Reading a nanobody interface with a cupin domain protein

The target is a cupin domain-containing protein from the Terrabacteria group of bacteria. The site is a patch of beta strands and neighbouring loops, and the binder is a nanobody of 121 residues.

Target sequence: MGHQVGQQQRLIETPTVRVTRWTLPSGHGTGRHRHEHDYVVVPMTGGTLNVIDASGESTTMQQVAGEPYAGSAGVEHDVVGADSSNVVFIEVELLMR

Starting nanobody: EVQLVESGGGLVQAGGFLRLSCELRGSTFSGYVMAWFRQAPGKEREFVAGMQGQTQYREFVKGRFTISRDNAKSTVYLQMSSLKPEDTAIYFCARLKNGLFSTSEGEFEYWGRGTQVTVSS

Co-folded model of the target and the binder:
């Protein structure tokens, strides 16, 4: 599934933590990627995203501003904005071995 | 000992609605990933809906189901509406091994016994 890529901005990078802000207008996504590290997502705006996993299965996610969630190293997916407003969230990767 | 106890299943006509409940006993509820899976006869068990700080739904749900939780009651719910015959299945409540969200069946450690939902045409 093709789409335009949203904006990503690296905010912090240390030997143990990498922090990125994503801004996803409707129809714009992260692109298909596989996480190499455990991570936490902190929604800034909240909003609706479509998530396409490695098998091609789709889910719809509702983020809530200020309500974080965590994901595993090894997760492979493409995350696409599906809200009338830009969806903005912070992704914190835990680089510890 | 950790137990998940489902209730609320039953027989309903197409277009109807049901609310499934799942109470977690014997462990901390807050912060854990809770999910509903379903298994139709002859089919593999499949993810329906899950939540942590977010809610997430398999595409076939198409806005018809809502997952929610009440931390004070250690209970997760699945509100089901616009039910179709293809929704007929045993619905299972599950809790993930750790706090790292997944839709994969193999990542869930605790499972309820399931509650039957039958949708007649």
């Amino acid at each position: 599934m093709g789409h335009q890529v949203g904006q990503q901005q690296r905010l912090i990078e240390t030997p143990t933590v990498r922090v990125t802000r994503w801004t996803l207008p409707s129809g714009h996504g992260t692109g298909r990627h596989r996480h190499e590290h455990d991570y936490v997502v902190v929604p800034m705006t909240g909003g609706t995203l479509n998530v396409i996993d490695a098998s091609g299965e789709s889910t719809t996610m509702q983020q809530v501003a200020g309500e974080p969630y965590a994901g595993s190293a090894g997760v492979e997916h493409d995350v696409v904005g599906a809200d009338s407003s830009n969806v903005v969230f912070i992704e914190v990767e835990l680089l510890m071995r | 000992e950790v137990q998940l106890v489902e209730s609320g299943g039953g027989l309903v006509q197409a277009g109807g609605f049901l609310r499934l409940s799942c109470e977690l006993r014997g462990s901390t509820f807050s912060g854990y990933v809770m999910a509903w899976f379903r298994q139709a006869p002859g089919k593999e068990r499949e993810f329906v809906a899950g939540m942590q700080g977010q809610t997430q739904y398999r595409e076939f749900v198409k806005g018809r189901f809502t997952i929610s939780r009440d931390n004070a009651k250690s209970t997760v719910y699945l509100q089901m509406s616009s039910l179709k015959p293809e929704d007929t299945a045993i619905y299972f409540c599950a809790r993930l091994k750790n706090g790292l969200f997944s839709t994969s069946e193999g990542e869930f450690e605790y499972w309820g016994r399931g509650t039957q939902v039958t949708v007649s045409s």

Numbering runs sequentially along each chain, without an antibody numbering scheme. At the start, the binder's CDR2 loop runs along target residues E57 to Q62, making three backbone-to-backbone hydrogen bonds, and also reaches target Y69 and A70. Its CDR3 loop meets target A70 to S72. Every structure and every effect on binding here is a computed prediction, not a measurement. All substitutions are in the binder, and each mutant is made from and compared with the working design, the best one so far.

Q: Does R58L make this nanobody a better binder?

A: No, it is predicted to be a worse one. In CDR2, R58 forms a salt bridge with target E57, whereas leucine only grazes target E57, S58 and T59. Binder F47 gains contact with target T59 and binder E59 a hydrogen bond to target T60, but binder E46 now lies near the like-charged target E57. That acidic residue probably needs a positive partner, and R58 stays.

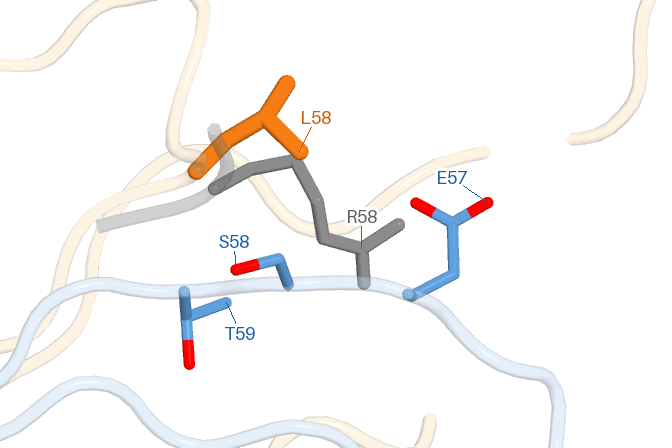
R58L beside target E57, S58 and T59, with the old side chain gray, the new one orange and target residues blue. These views use one predicted model apiece and draw its polar contacts as dashes; a bond that most other predictions lack is treated as absent in the text.

Q: How does Y57H alter the way the binder recognises the target?

A: Predicted recognition worsens sharply. Y57 in CDR2 pairs its backbone with that of target T60, but with histidine the complex cannot be modelled reliably. Histidine has the same backbone groups, so the tyrosine side chain may help hold this segment in shape. The mutant is dropped.

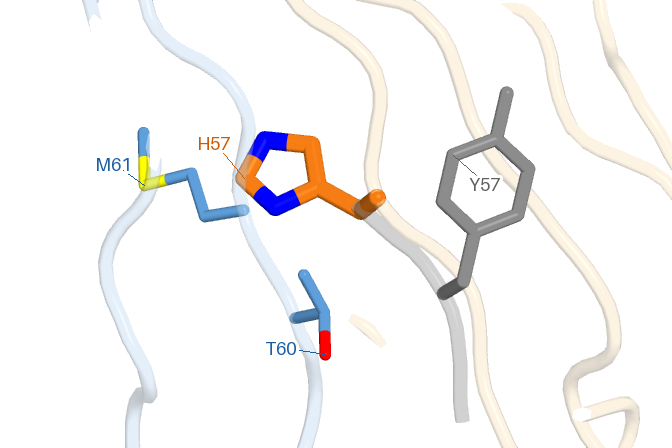
Position of Y57H, with target T60 and M61.

Q: Does the Q54P mutant bind the target less well than the working design?

A: Yes, far less well in the prediction. Both side chains rest against target M61 and Y69 from CDR2. Binder F47 and F101 pick up contacts, but the backbone hydrogen bond between binder E59 and target S58 disappears. Proline restricts the backbone and may distort the loop, so Q54 is retained.

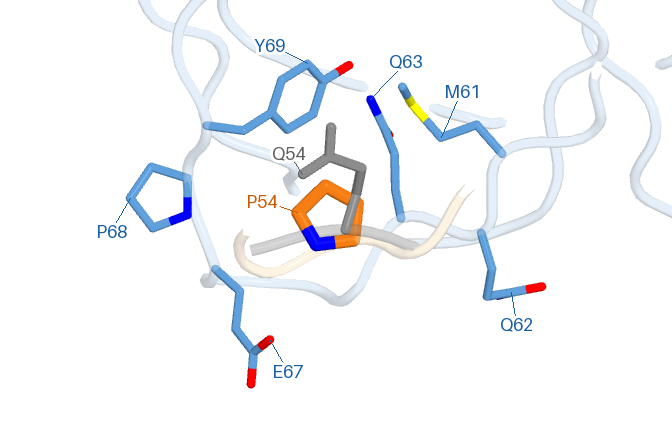
Q54P near target M61, Q62, Q63 and Y69.

Q: Is it correct to say that the L100F mutant outperforms the working design in binding the target?

A: Correct; it is predicted to bind better. L100 in CDR3 lies against target A70, G71 and S72, and phenylalanine keeps all three while also reaching target D38. These small residues plausibly leave a surface that a broad, flat ring covers more fully. L100F joins the working design.

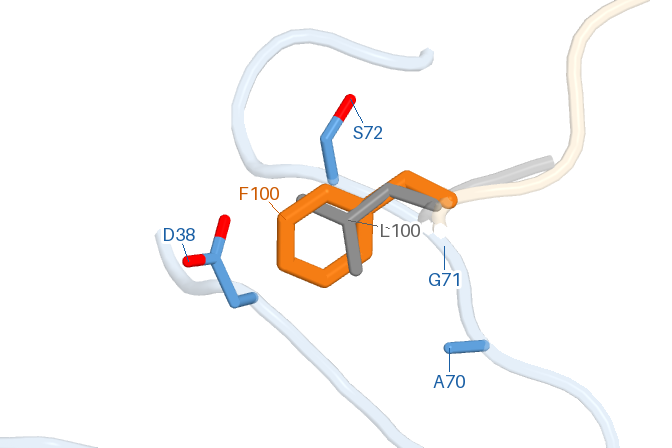
L100F with target D38, A70, G71 and S72.

Q: Is L96T worth making in the binder?

A: Probably, yes. A gain in binding is predicted. Neither leucine nor threonine at this position near the start of CDR3 touches the target consistently, so contacts do not explain the gain. Threonine suits beta strands and might support the base of the loop. L96T is carried forward.

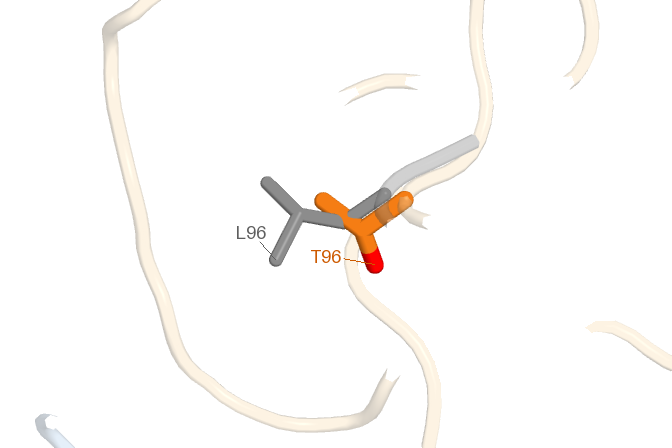
L96T, with no target residue close enough to be drawn.

Q: True or false: relative to the working design, G106S would favor binding to the target.

A: False; predicted binding is about the same. This CDR3 position has no lasting contact with the target as either glycine or serine, and it appears to tolerate a small side chain. The working design keeps G106.

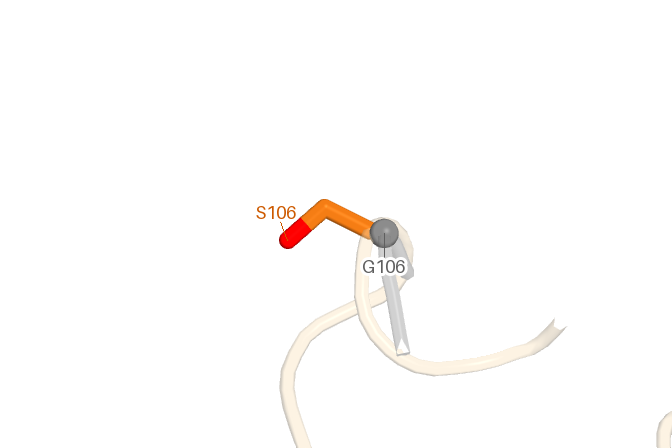
G106S, with no target residue near enough to show.

Q: Does Y57I make this nanobody a better binder?

A: No, the prediction is for a worse one. Isoleucine preserves the backbone hydrogen bond with target T60, and binder E59 adds a hydrogen bond to the same residue, so the contacts do not account for the decline. As with histidine, something specific to tyrosine seems to be missing, perhaps support for CDR2. Y57 remains.

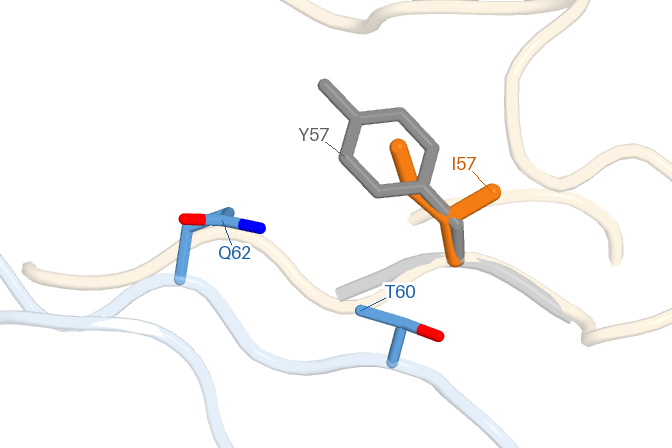
Y57I alongside target T60 and Q62.

Q: How does Q56L alter the way the binder recognises the target?

A: Recognition is predicted to worsen. Q56 in CDR2 sits against target T59 and M61 and hydrogen bonds to the threonine. Leucine keeps the packing but has no polar group for the bond. Binder Q52 also loses its contact with target Y69 and its hydrogen bond to the backbone of target A70. This partly polar surface seems to suit glutamine, which is kept.

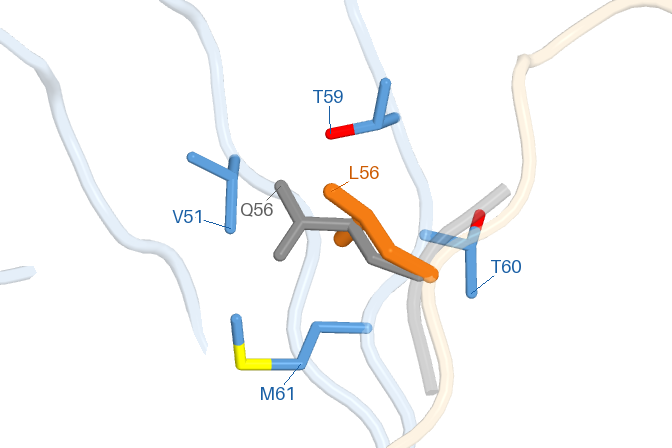
Q56L among target V51, T59, T60 and M61.

Q: Does the F101T mutant bind the target less well than the working design?

A: No, it is expected to bind about as well. F101 in CDR3 makes a backbone hydrogen bond with target A70, which threonine retains while also touching target Y69. Binder F47 gains contact with target T59, and binder Q52 loses its hold on target Y69 and A70. These shifts may offset one another, and the backbone seems to matter more here than the ring. F101 stays.

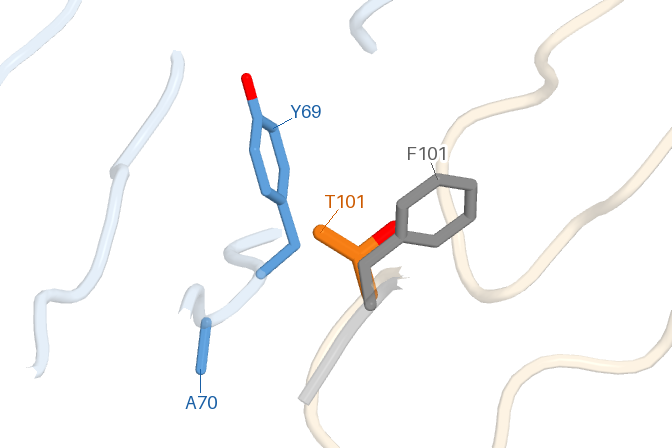
F101T next to target Y69 and A70.

Q: Is it correct to say that the G53W mutant outperforms the working design in binding the target?

A: Incorrect; it is predicted to underperform by a wide margin. G53 in CDR2 only brushes target V64, E67, P68 and Y69. Tryptophan settles against target E67, but neighbouring binder Q52 loses its contacts with target Y69 and A70. The bulk probably keeps the loop from approaching closely, and the substitution is discarded.

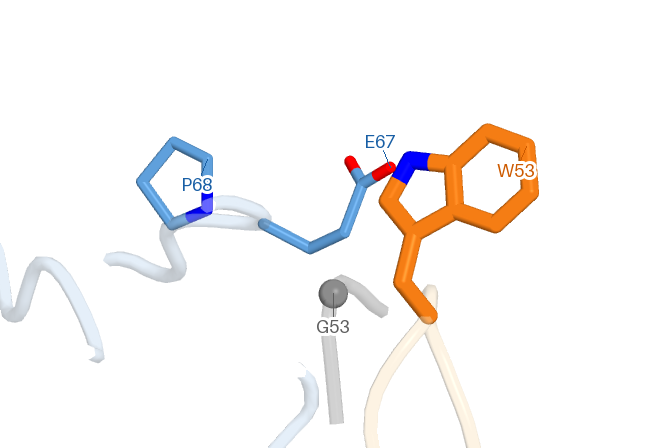
G53W with target E67 and P68.

Q: Is Q52R worth making in the binder?

A: Probably not; predicted binding falls steeply. Q52 in CDR2 leans on target Y69 and hydrogen bonds to the backbone of target A70. Arginine gives up both and bonds to the backbone of target P68 instead, while binder F47 gains contact with target T59. The longer, charged side chain apparently fits this spot poorly, so Q52 is kept.

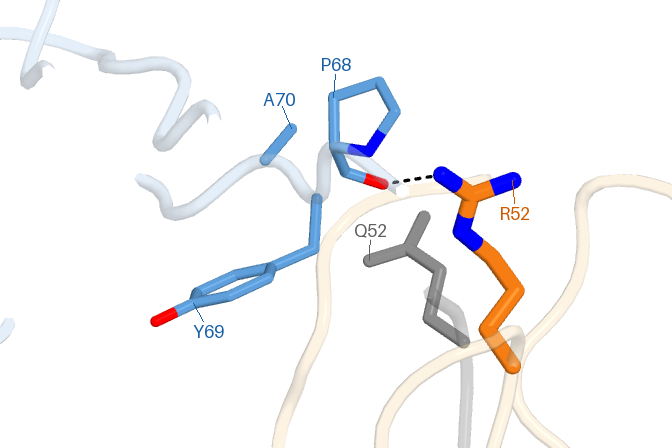
Q52R near target P68, Y69 and A70.

Q: True or false: relative to the working design, G53Y would favor binding to the target.

A: False; it is predicted to disfavor binding. Like tryptophan, tyrosine replaces glycine's glancing contacts with packing against target E67, and binder Q52 again loses target Y69 and A70. The setback is milder with this smaller side chain, which fits the idea that space is limited. G53 remains.

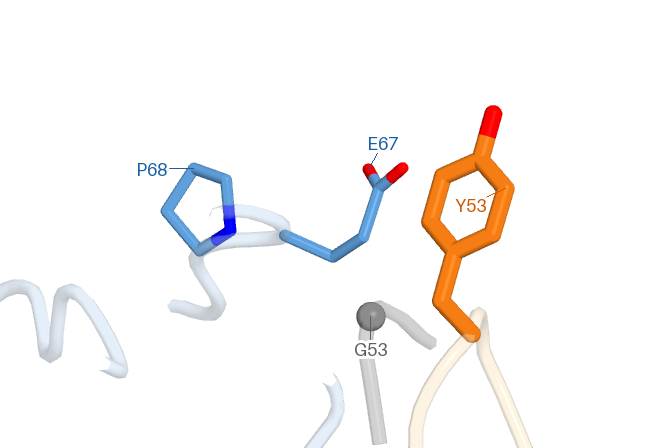
G53Y with target E67 and P68.

Q: Does F100T make this nanobody a better binder?

A: No, a much worse one is predicted. Phenylalanine spans target D38, A70, G71 and S72, while threonine reaches only G71. The order of phenylalanine, then leucine, then threonine suggests that this patch rewards a large nonpolar side chain. F100 is retained.

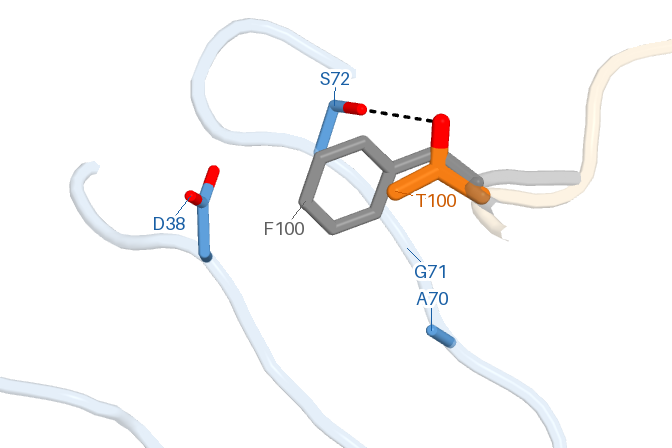
F100T facing target D38, A70, G71 and S72.

Q: How does V33P alter the way the binder recognises the target?

A: Recognition is predicted to improve. Neither valine nor proline at this CDR1 position keeps in touch with the target. However, binder G53 gains a backbone hydrogen bond with target P68, and framework residue F47 now meets target T59. Proline may act indirectly by shaping the neighbouring CDR2. The F47 contact also appears in weaker mutants, making the new bond the likelier contributor. V33P enters the working design.

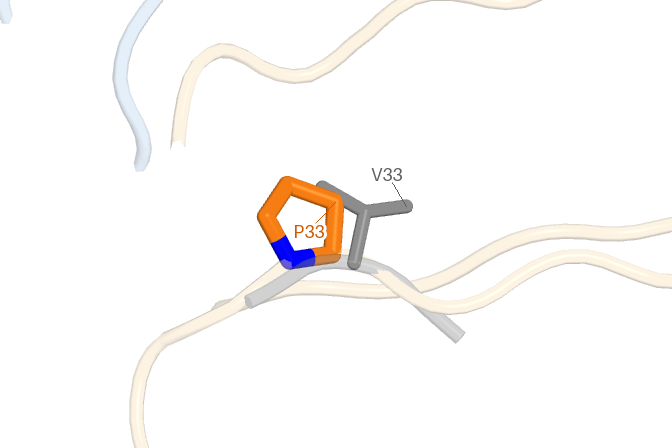
V33P, with no target residue within drawing range.

Q: With P33, T96 and F100 in place, does the Q54P mutant bind the target less well than the working design?

A: Yes, predicted binding is weaker. Proline again preserves contact with target M61 and Y69, and binder F101 gains contact with both, but the backbone bond between binder G53 and target P68 is lost. In both backgrounds this proline costs a backbone hydrogen bond, which suggests that it disturbs the shape of CDR2. Q54 stays.

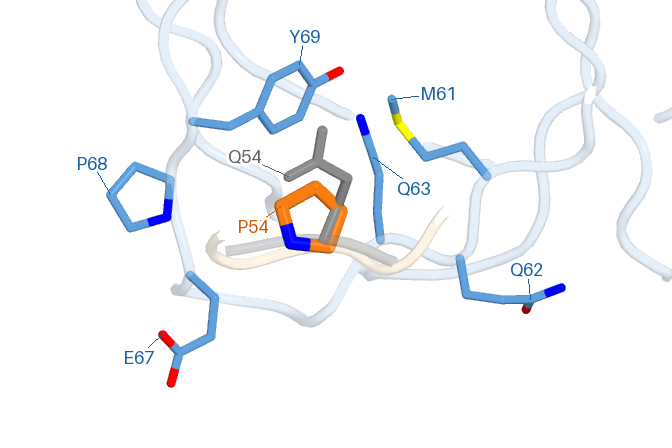
Q54P in the design carrying P33, near target M61, P68 and Y69.

Q: Is it correct to say that the T55I mutant outperforms the working design in binding the target?

A: Incorrect; it underperforms in the prediction. Threonine and isoleucine at this CDR2 position both pair their backbone with target Q62, so the contacts leave the result unexplained. The smaller, polar threonine may simply suit the loop better, and it is kept.

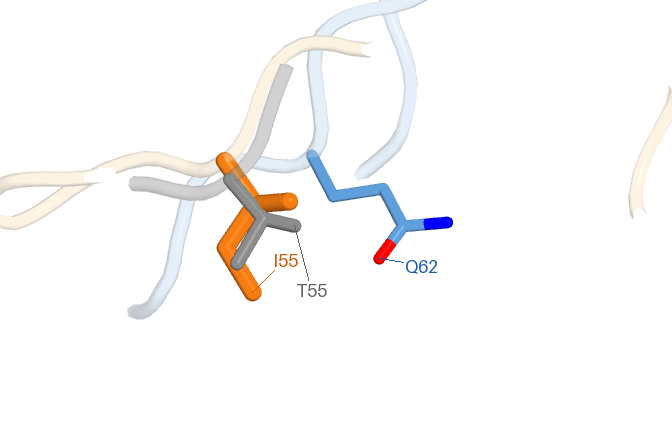
T55I beside target Q62.

The best design overall carries V33P, L96T and L100F. It is predicted to bind far better than the starting nanobody, and its interface is modelled with confidence.

Final sequence: EVQLVESGGGLVQAGGFLRLSCELRGSTFSGYPMAWFRQAPGKEREFVAGMQGQTQYREFVKGRFTISRDNAKSTVYLQMSSLKPEDTAIYFCARTKNGFFSTSEGEFEYWGRGTQVTVSS

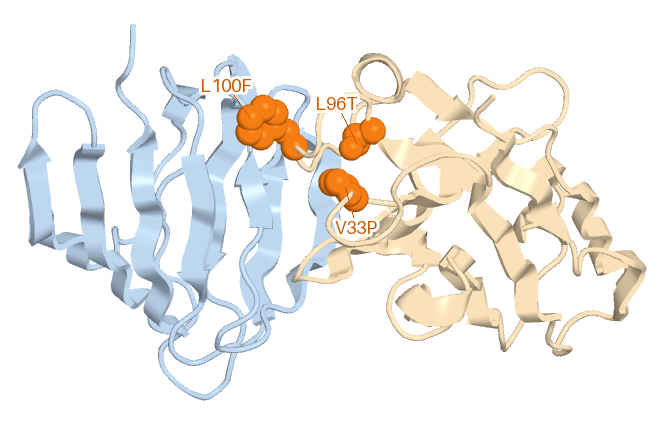
The whole final complex, with the target pale blue, the binder pale orange and the side chains that differ from the start as orange spheres.

For this target, the predictions favor a CDR2 that pairs backbone to backbone, with binder G53, T55, Y57 and E59 meeting target P68, Q62, T60 and S58 respectively. They favor tyrosine at binder position 57, threonine at 55 and a positive charge at 58, opposite target E57. Glutamine suits binder positions 52, 54 and 56, which cover target T59, M61 and Y69, with Q52 and Q56 also supplying hydrogen bonds. In CDR3 they favor a large aromatic side chain at 100, over target D38 and A70 to S72, while 101 bonds to target A70 through its backbone and accepts phenylalanine or threonine. Away from the contact surface, binder P33 and T96 are preferred. The changes to avoid, on these predictions, are bulk at binder position 53, proline at 54, arginine at 52, histidine or isoleucine at 57, a small polar residue at 100, and aliphatic replacements at 55, 56 and 58.